# Reading the interface between a minibinder and a phage pre-tape measure protein

The target sequence, from an Alphaproteobacteria phage pre-tape measure protein: MALKYTVKTKDVKDGDEVVGSVHGLSFNAIVGLINLNREVVETLFNKFSGREAESITDTEISAVGMEMLETAPLFVAQVIAEATDAFDGYDPKDENAVNPLDTIMSMPLGLQLAFLQEIMPLTFNAGGGVKKMLALALKASQGASQSGN

The starting 94-residue minibinder: DEEEEELIEEFLELAEEYEEALENGEETEEDEEIIDELLKKAVNVAKKSKNIYVKRIMIFYIFSLILEQLKKNPKRFKRLIKKIIRLLAAKPSN

The predicted pose of the binder on its target:
């Protein structure tokens, strides 16, 4: 008997046309994706750590926002791939198989953003939302105790 | 620690209020103030927490809020990015 599990999904539209369907990301998926992209995330955080905020112009802020979206295209594709189960049935040893990440990254950026904008509320607004995610995070730290303290 | 727990609790109270408003389809101009405060609380949790899993969830939540605002209001997106950069540039308290 399969688990009694109802996956809430939402259609992604381009205008009036449904172009895909997504579900929210699990706690493990989020943690894994951030860890896989750790260097990019840490570089962005460290780039601005210690700078005085008044020295950053509105033009630089707009450029940083676009840079975040444009310099992390693999991360965005990985989020979309997780939410669409794009790797189901993918065989990397089949020379005719197309890597789902390549397919997703070939979509117009506006369409990729439309996918993300449906994924995020499903991730954080359903099933107990961000409260459940933080509870899982606190539990996970108990199982990953650090040496020393 | 008690400081981290208090920050998380404050964040969660506001996040649940915002998430309920989204479920009801009630989005207004007042949401900008709620989103600004959510970002401030989420960044504070991410910076103060010593728990890598808490940090990762908060980072992802911050991206979620930013992406929602990009679709709705590009001027608001620019203000949110500016606010996040200023919050990150502030000296850590710990």
């Amino acid at each position: 008997m399969a688990l009694k599990y109802t996956v809430k999904t939402k259609d992604v539209k381009d205008g009036d046309e449904v172009v895909g369907s997504v579900h929210g990301l699990s706690f493990n998926a989020i943690v894994g994706l951030i860890n896989l992209n750790r260097e990019v995330v840490e570089t962005l955080f460290n780039k601005f750590s210690g700078r005085e905020a008044e020295s950053i112009t509105d033009t630089e802020i707009s450029a940083v926002g676009m840079e975040m979206l444009e310099t992390a295209p693999l991360f965005v594709a990985q989020v979309i791939a997780e939410a669409t189960d794009a790797f189901d049935g993918y065989d990397p040893k089949d020379e005719n198989a197309v890597n789902p990440l390549d397919t997703i990254m070939s979509m117009p950026l506006g369409l990729q953003l439309a996918f993300l904008q449906e994924i995020m509320p499903l991730t954080f607004n359903a099933g107990g939302g961000v409260k459940k995610m933080l509870a899982l995070a606190l539990k996970a730290s108990q199982g990953a105790s650090q040496s020393g303290n | 620690d008690e400081e981290e727990e208090e920050l998380i609790e404050e964040f969660l109270e506001l996040a649940e209020e915002y998430e309920e408003a989204l479920e009801n389809g009630e989005e207004t101009e007042e949401d900008e103030e709620i989103i600004d405060e959510l970002l401030k609380k989420a960044v504070n949790v991410a910076k103060k927490s010593k728990n890598i899993y808490v940090k990762r969830i908060m980072i992802f939540y911050i991206f979620s809020l930013i992406l929602e605002q990009l679709k709705k209001n590009p001027k608001r997106f620019k203000r949110l990015i500016k606010k996040i950069i200023r919050l990150l540039a502030a000296k850590p308290s710990n």

The site is mostly helical and hydrophobic. Binder helix 3 lies against target residues including Ile30, Ile34, Phe75 and Phe124, helix 1 meets Val130 and Leu134, and helix 4 runs past Phe48, Ile61 and Gly65. All structures and outcomes here come from computed predictions, not measurements.

Each candidate is made from the running best and compared with it. Substitutions always refer to the binder.

## Contacts along helices 3 and 4

The predicted consequence of Lys82Glu, in helix 4, is preserved binding. Both side chains touch target Ile61, and although glutamate brings a like charge near target Asp58, the position appears to tolerate it. The starting design remains the running best.

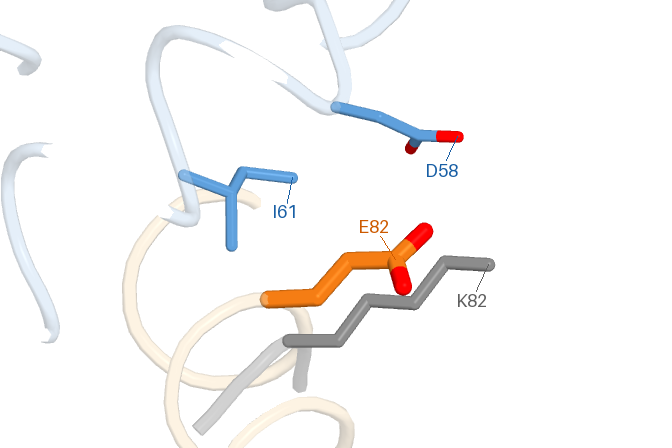
Lys82Glu beside target Asp58 and Ile61, with the old side chain in gray, the new one in orange and target residues in blue. In every panel, a dashed line is a polar contact in that particular model; the description keeps to bonds found in a majority of the models.

With Arg56Lys, in helix 3, the modelled association seems to hold. Lysine keeps the hydrogen bond to target Asn35 and the contact with Ile34, which may matter more than arginine's wider reach to Val31. The substitution is not adopted.

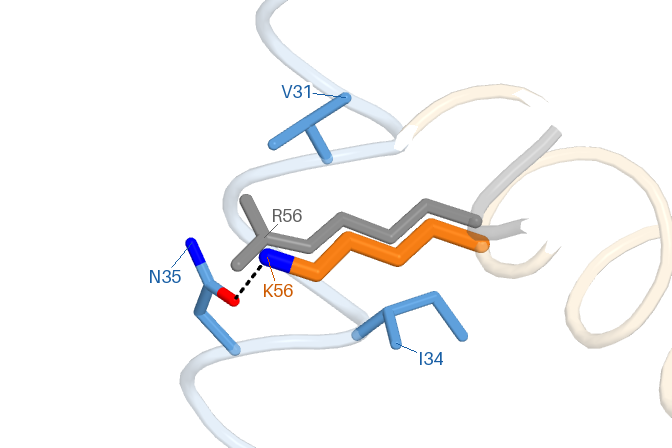
Arg56Lys with target Val31, Ile34 and Asn35.

Predicted binding with Phe60Glu worsens greatly. The helix 3 phenylalanine fills a pocket lined by target Leu25, Ile30, Ile34, Phe75, Val79, Met120 and Phe124. The variant cannot be placed reliably, plausibly because it trades a large ring for a charge that is costly to bury.

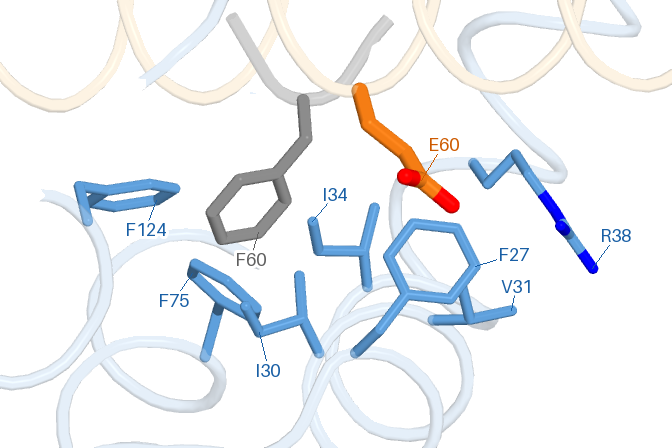
Phe60Glu among target Phe27, Ile30, Ile34, Phe75 and Phe124.

Introduced together, Lys40Glu, Tyr53Ile and Glu68Lys produce a predicted loss in binding, with no dependable binding geometry. In the running best, Lys40 in helix 2 has no consistent target contact, and Glu68 in helix 3 only grazes target Pro121. Tyr53, also in helix 3, spans target Phe27, Val31, Ala137, Ala140 and Ser141, so losing its ring is a plausible but unisolated cause.

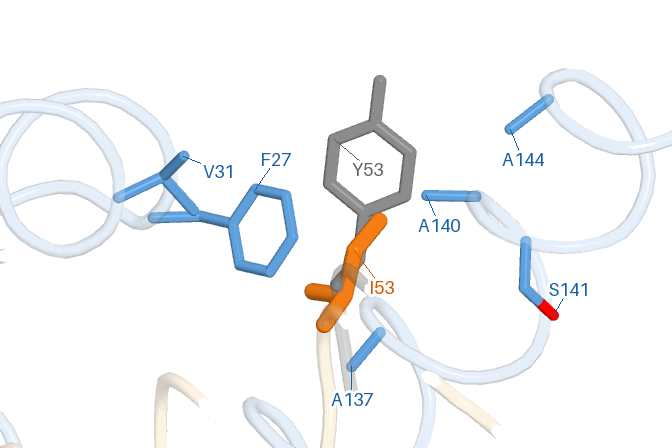
Tyr53Ile near target Phe27, Val31, Ala137 and Ser141.

The Phe60Ile variant is assessed next, and its computed binding is weaker than that of the running best. Its placement is uncertain too. Isoleucine is nonpolar but smaller and branched, suggesting that the pocket needs size and shape as well as hydrophobicity.

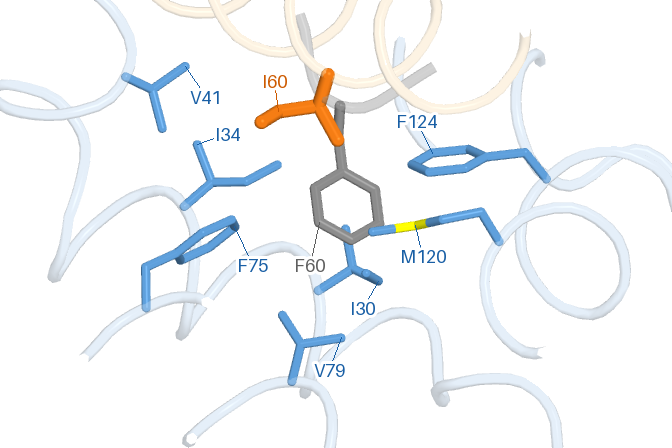
Phe60Ile among target Ile30, Ile34, Phe75 and Phe124.

The predicted consequence of Glu19Thr, Phe60Ile and Ser64Val is weakened binding, again without a reliable arrangement. Originally, Glu19 in helix 1 touches target Asn125, and Ser64 in helix 3 meets Met120 and Phe124. Phe60Ile is unfavorable alone, so little can be inferred about its companions.

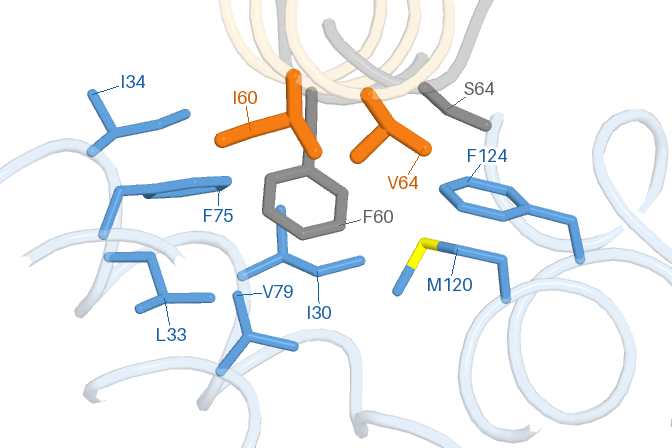
Phe60Ile and Ser64Val near target Ile34, Phe75, Met120 and Phe124.

With Ile57Gly, Phe63Ile and Leu70Ala, all in helix 3, the modelled association seems to deteriorate sharply, leaving no trustworthy complex. Ile57 normally nestles among target Phe27, Ile30, Met133 and Leu134, while Phe63 touches Met68 and Leu70 touches Leu113. Glycine removes a side chain and tends to destabilize helices, but the three effects cannot be separated. The starting design still stands.

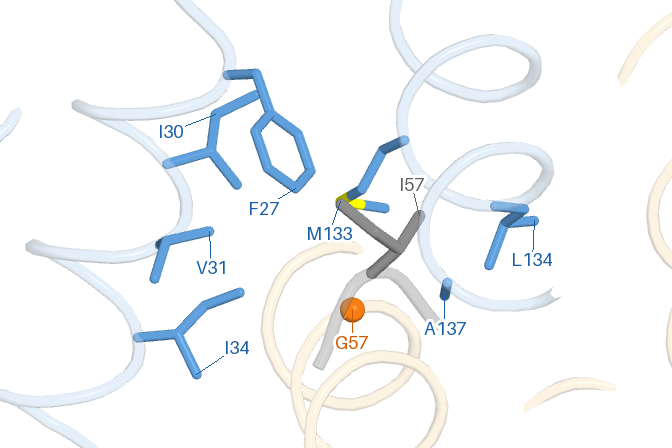
Ile57Gly among target Phe27, Ile30, Met133 and Leu134.

## The flanking contacts and the middle of helix 3

Predicted binding with Glu16Gln holds. This helix 1 glutamate only brushes target Lys131, and glutamine makes no lasting contact, so the charge seems to contribute little. The running best is unchanged.

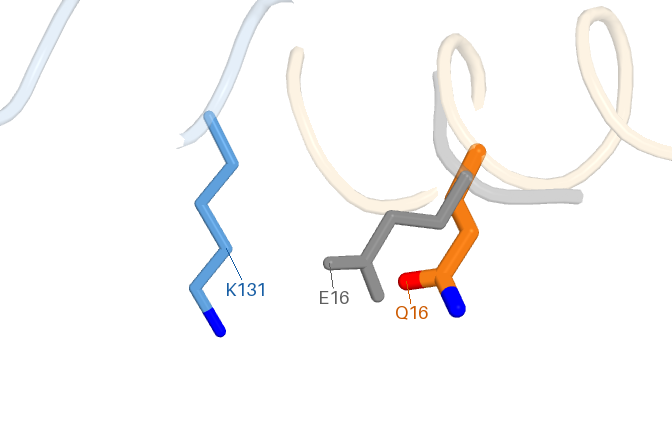
Glu16Gln near target Lys131.

Introduced into the running best, Asn51Gly, Ile81Thr and Leu88Val produce a predicted loss in binding. In the loop before helix 3, glycine gives up Asn51's hydrogen bonds to target Ser141 and the Ala137 backbone. In helix 4, Thr81 meets target Met68 instead of Ile61 and Gly65, while Val88 keeps the contact with Phe45. Lost hydrogen bonds and reduced nonpolar bulk could both contribute.

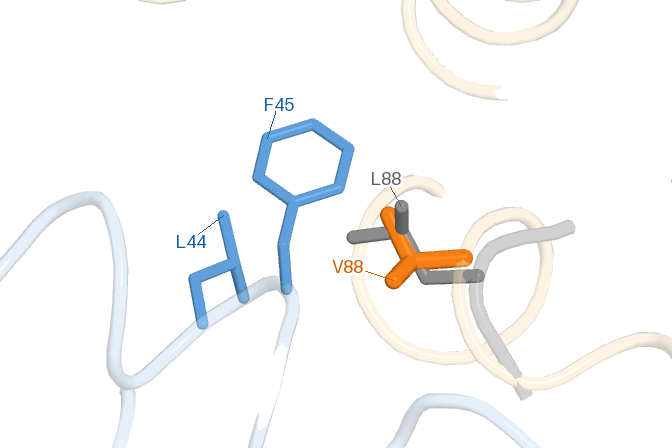
Leu88Val beside target Leu44 and Phe45.

For the variant with Glu19Gln, Ile57Leu and Phe63Gln, computed binding is weaker than that of the running best. Gln19 gains a hydrogen bond to target Asn125, Leu57 exchanges target Phe27 for Phe124, and Gln63 meets Phe75 instead of Met68. Binder Phe60 also loses target Met120. A polar amide in nonpolar surroundings, or the rearranged core, may outweigh the new bond.

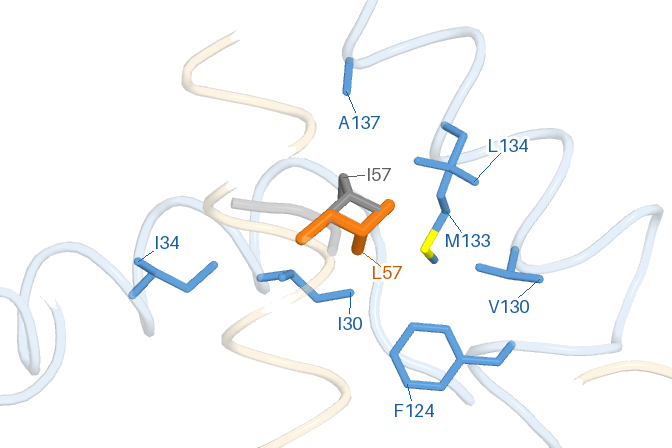
Ile57Leu among target Ile30, Phe124, Met133 and Leu134.

The predicted consequence of Ile57Val, Met58Leu and Phe60Gln, in helix 3, is weakened binding. Val57 loses target Ile30, Leu58 retains Leu134, and Gln60 no longer reaches Leu25, Val79 or Met120. This fits the pocket's apparent preference for phenylalanine, though the other substitutions may share the cost.

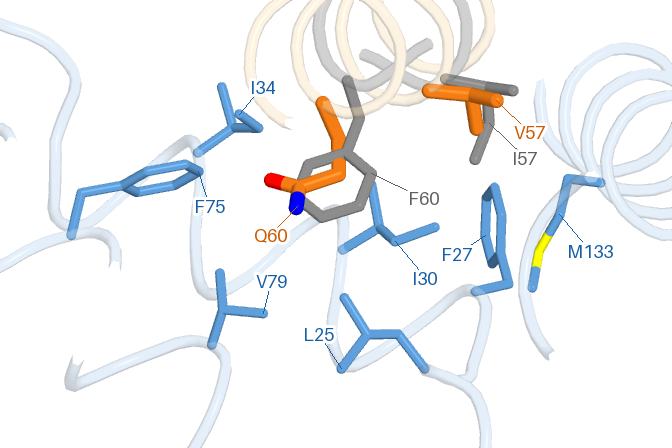
Phe60Gln and Ile57Val near target Phe27, Ile30, Ile34 and Phe75.

With Phe63Ile alone, the modelled association seems to improve. Isoleucine meets target Phe75 where phenylalanine met Met68. Nearby, binder Ile59 gains target Ile34 and binder Tyr61 gains Met120, although helix 1 loses some contact with Val130 and Leu134. The smaller nonpolar side chain may let helix 3 settle better.

This candidate becomes the running best. Phe63Ile also appeared alongside Ile57Gly and Leu70Ala, showing how a combination can conceal a useful substitution.

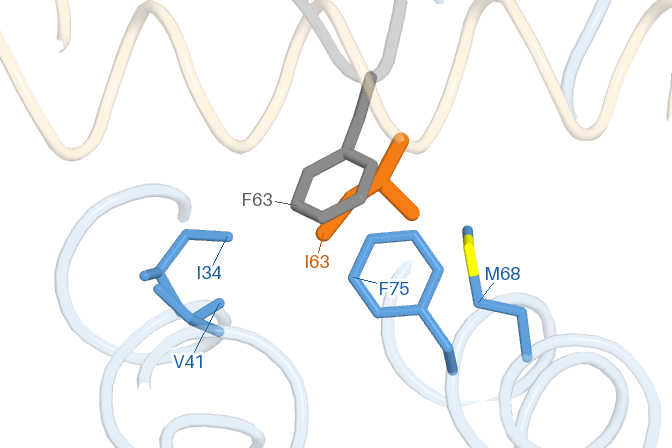
Phe63Ile among target Ile34, Val41, Met68 and Phe75.

## Around target Gly65, Gln117 and Asn125

Predicted binding with Ala15His, Phe77Tyr and Lys78Trp improves. In helix 1, Ala15 had no consistent partner, whereas histidine touches target Phe124 and Val130 and forms hydrogen bonds to Asn125 and the Phe124 backbone. Binder Phe11 and Leu12 also regain their lost contacts.

In helix 4, Tyr77 keeps phenylalanine's contact with target Leu69 and adds a hydrogen bond to the Gly65 backbone. Trp78 replaces a disengaged lysine and covers target Ser62, Gly65, Met66 and Leu69. Glycine leaves room on a helix surface, which may suit a broad ring. This candidate cannot apportion the credit, and all three substitutions enter the running best.

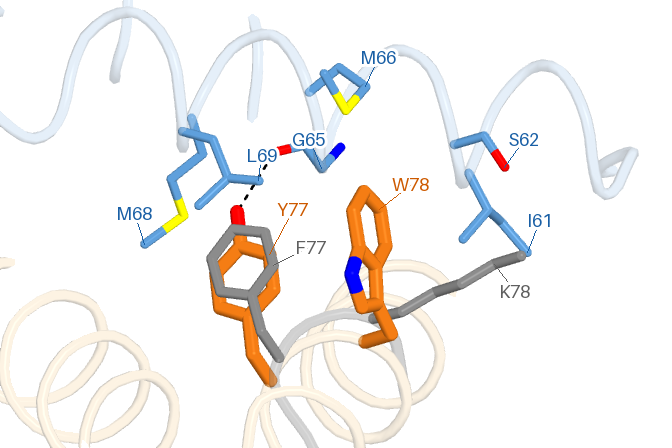
Phe77Tyr and Lys78Trp against target Ser62, Gly65, Met66 and Leu69.

Introduced into the running best, Lys71Arg produces no net change in predicted binding. This helix 3 residue keeps its contacts with target Leu113 and Ala114 and adds a hydrogen bond to Gln117. The bond may offer little over bonding to water, and lysine stays.

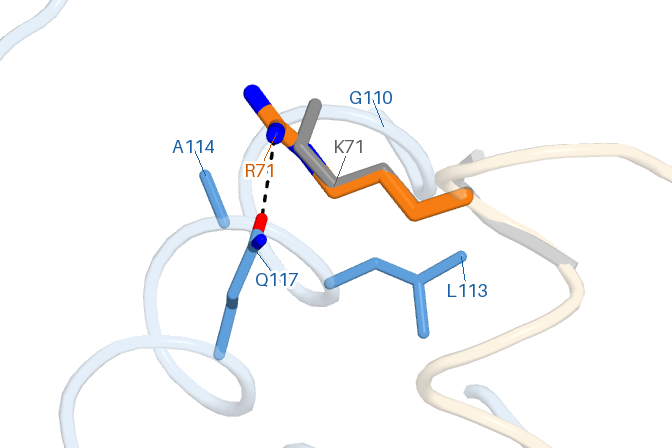
Lys71Arg beside target Leu113, Ala114 and Gln117.

The Tyr77Met variant has weaker computed binding than the running best. Methionine still touches target Leu69 but loses both the contact with Gly65 and the hydrogen bond to its backbone. Tyrosine is kept, and its ring, its hydroxyl or both appear to matter.

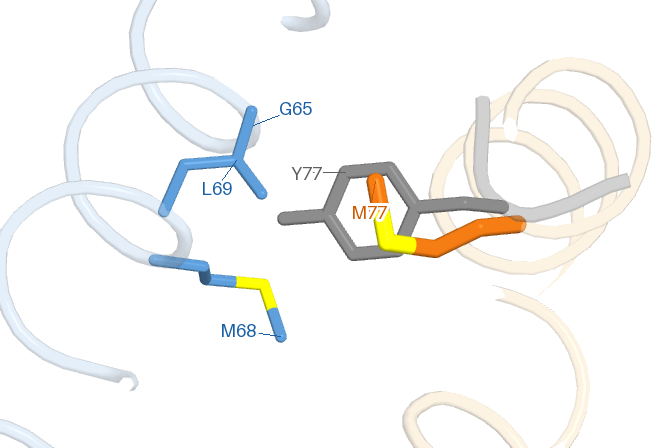
Tyr77Met near target Gly65, Met68 and Leu69.

The predicted consequence of Ile81Val is preserved binding. Both residues touch target Gly65, so the extra carbon seems dispensable. Binder Ile63, Ile66 and Leu67 lose contact with target Met68, as they do with Tyr77Met, so that loss alone is unlikely to explain the methionine result. Isoleucine stays.

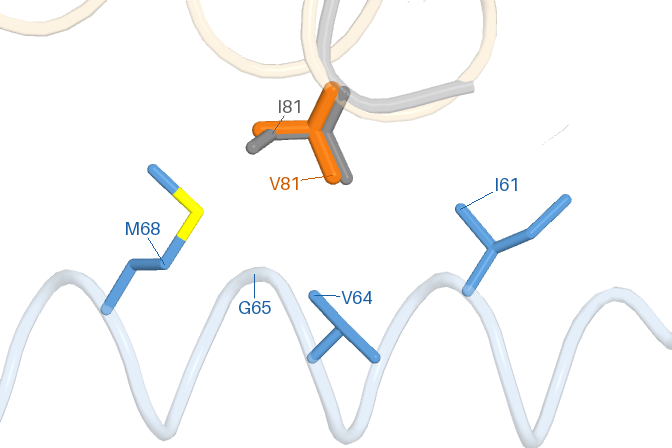
Ile81Val near target Ile61, Val64, Gly65 and Met68.

With Glu19Asn, Arg56Lys and Glu68Leu, the modelled association seems to improve. Asn19 adds a hydrogen bond to target Asn125, and Lys56 keeps the one to Asn35. Binder Glu68 now lies against target Leu116, Gln117 and Met120, and leucine keeps these contacts without placing a charge on a largely nonpolar patch. Arg56Lys was neutral earlier, which points tentatively to the other two substitutions. All three are carried forward.

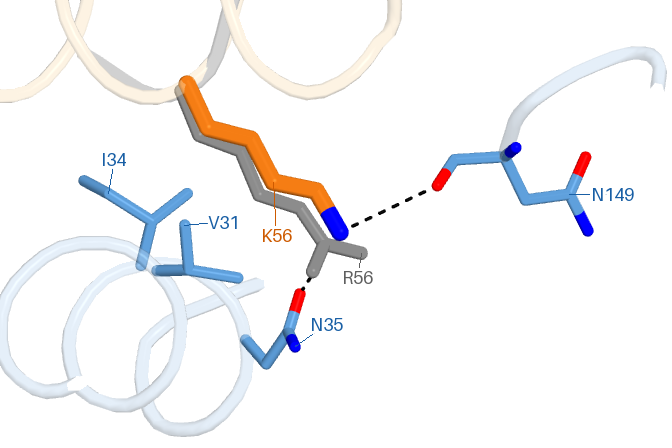
Arg56Lys with target Val31, Ile34 and Asn35.

## What this target wants from a binder

That last candidate is the overall best, with a confidently modelled interface and far better predicted binding than the start. It carries Ala15His, Glu19Asn, Arg56Lys, Phe63Ile, Glu68Leu, Phe77Tyr and Lys78Trp.

Its sequence: DEEEEELIEEFLELHEEYNEALENGEETEEDEEIIDELLKKAVNVAKKSKNIYVKKIMIFYIISLILLQLKKNPKRYWRLIKKIIRLLAAKPSN

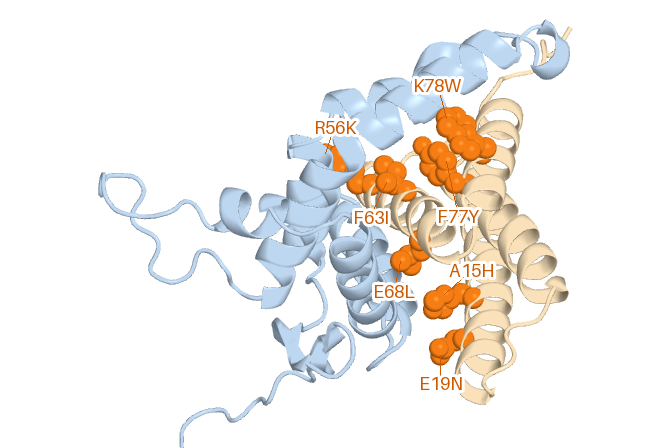
The whole final complex, with the target in pale blue, the binder in pale orange and side chains that differ from the start as orange spheres.

The predictions favor a hydrophobic helix 3, with phenylalanine at binder position 60 and the smaller isoleucine at 63. In helix 4, they favor tyrosine at 77, within reach of the target Gly65 backbone, while 81 accepts isoleucine or valine. Binder positions 56 and 71 take lysine or arginine, and 16 and 82 tolerate the charge changes tried.

On evidence from combinations only, they also favor keeping binder Asn51, Tyr53 and Ile57, and adding leucine at 68, tryptophan at 78, and the hydrogen-bonding His15 and Asn19 opposite target Asn125. They disfavor smaller, polar or charged residues at 60, methionine at 77, and combinations that strip nonpolar bulk from helix 3.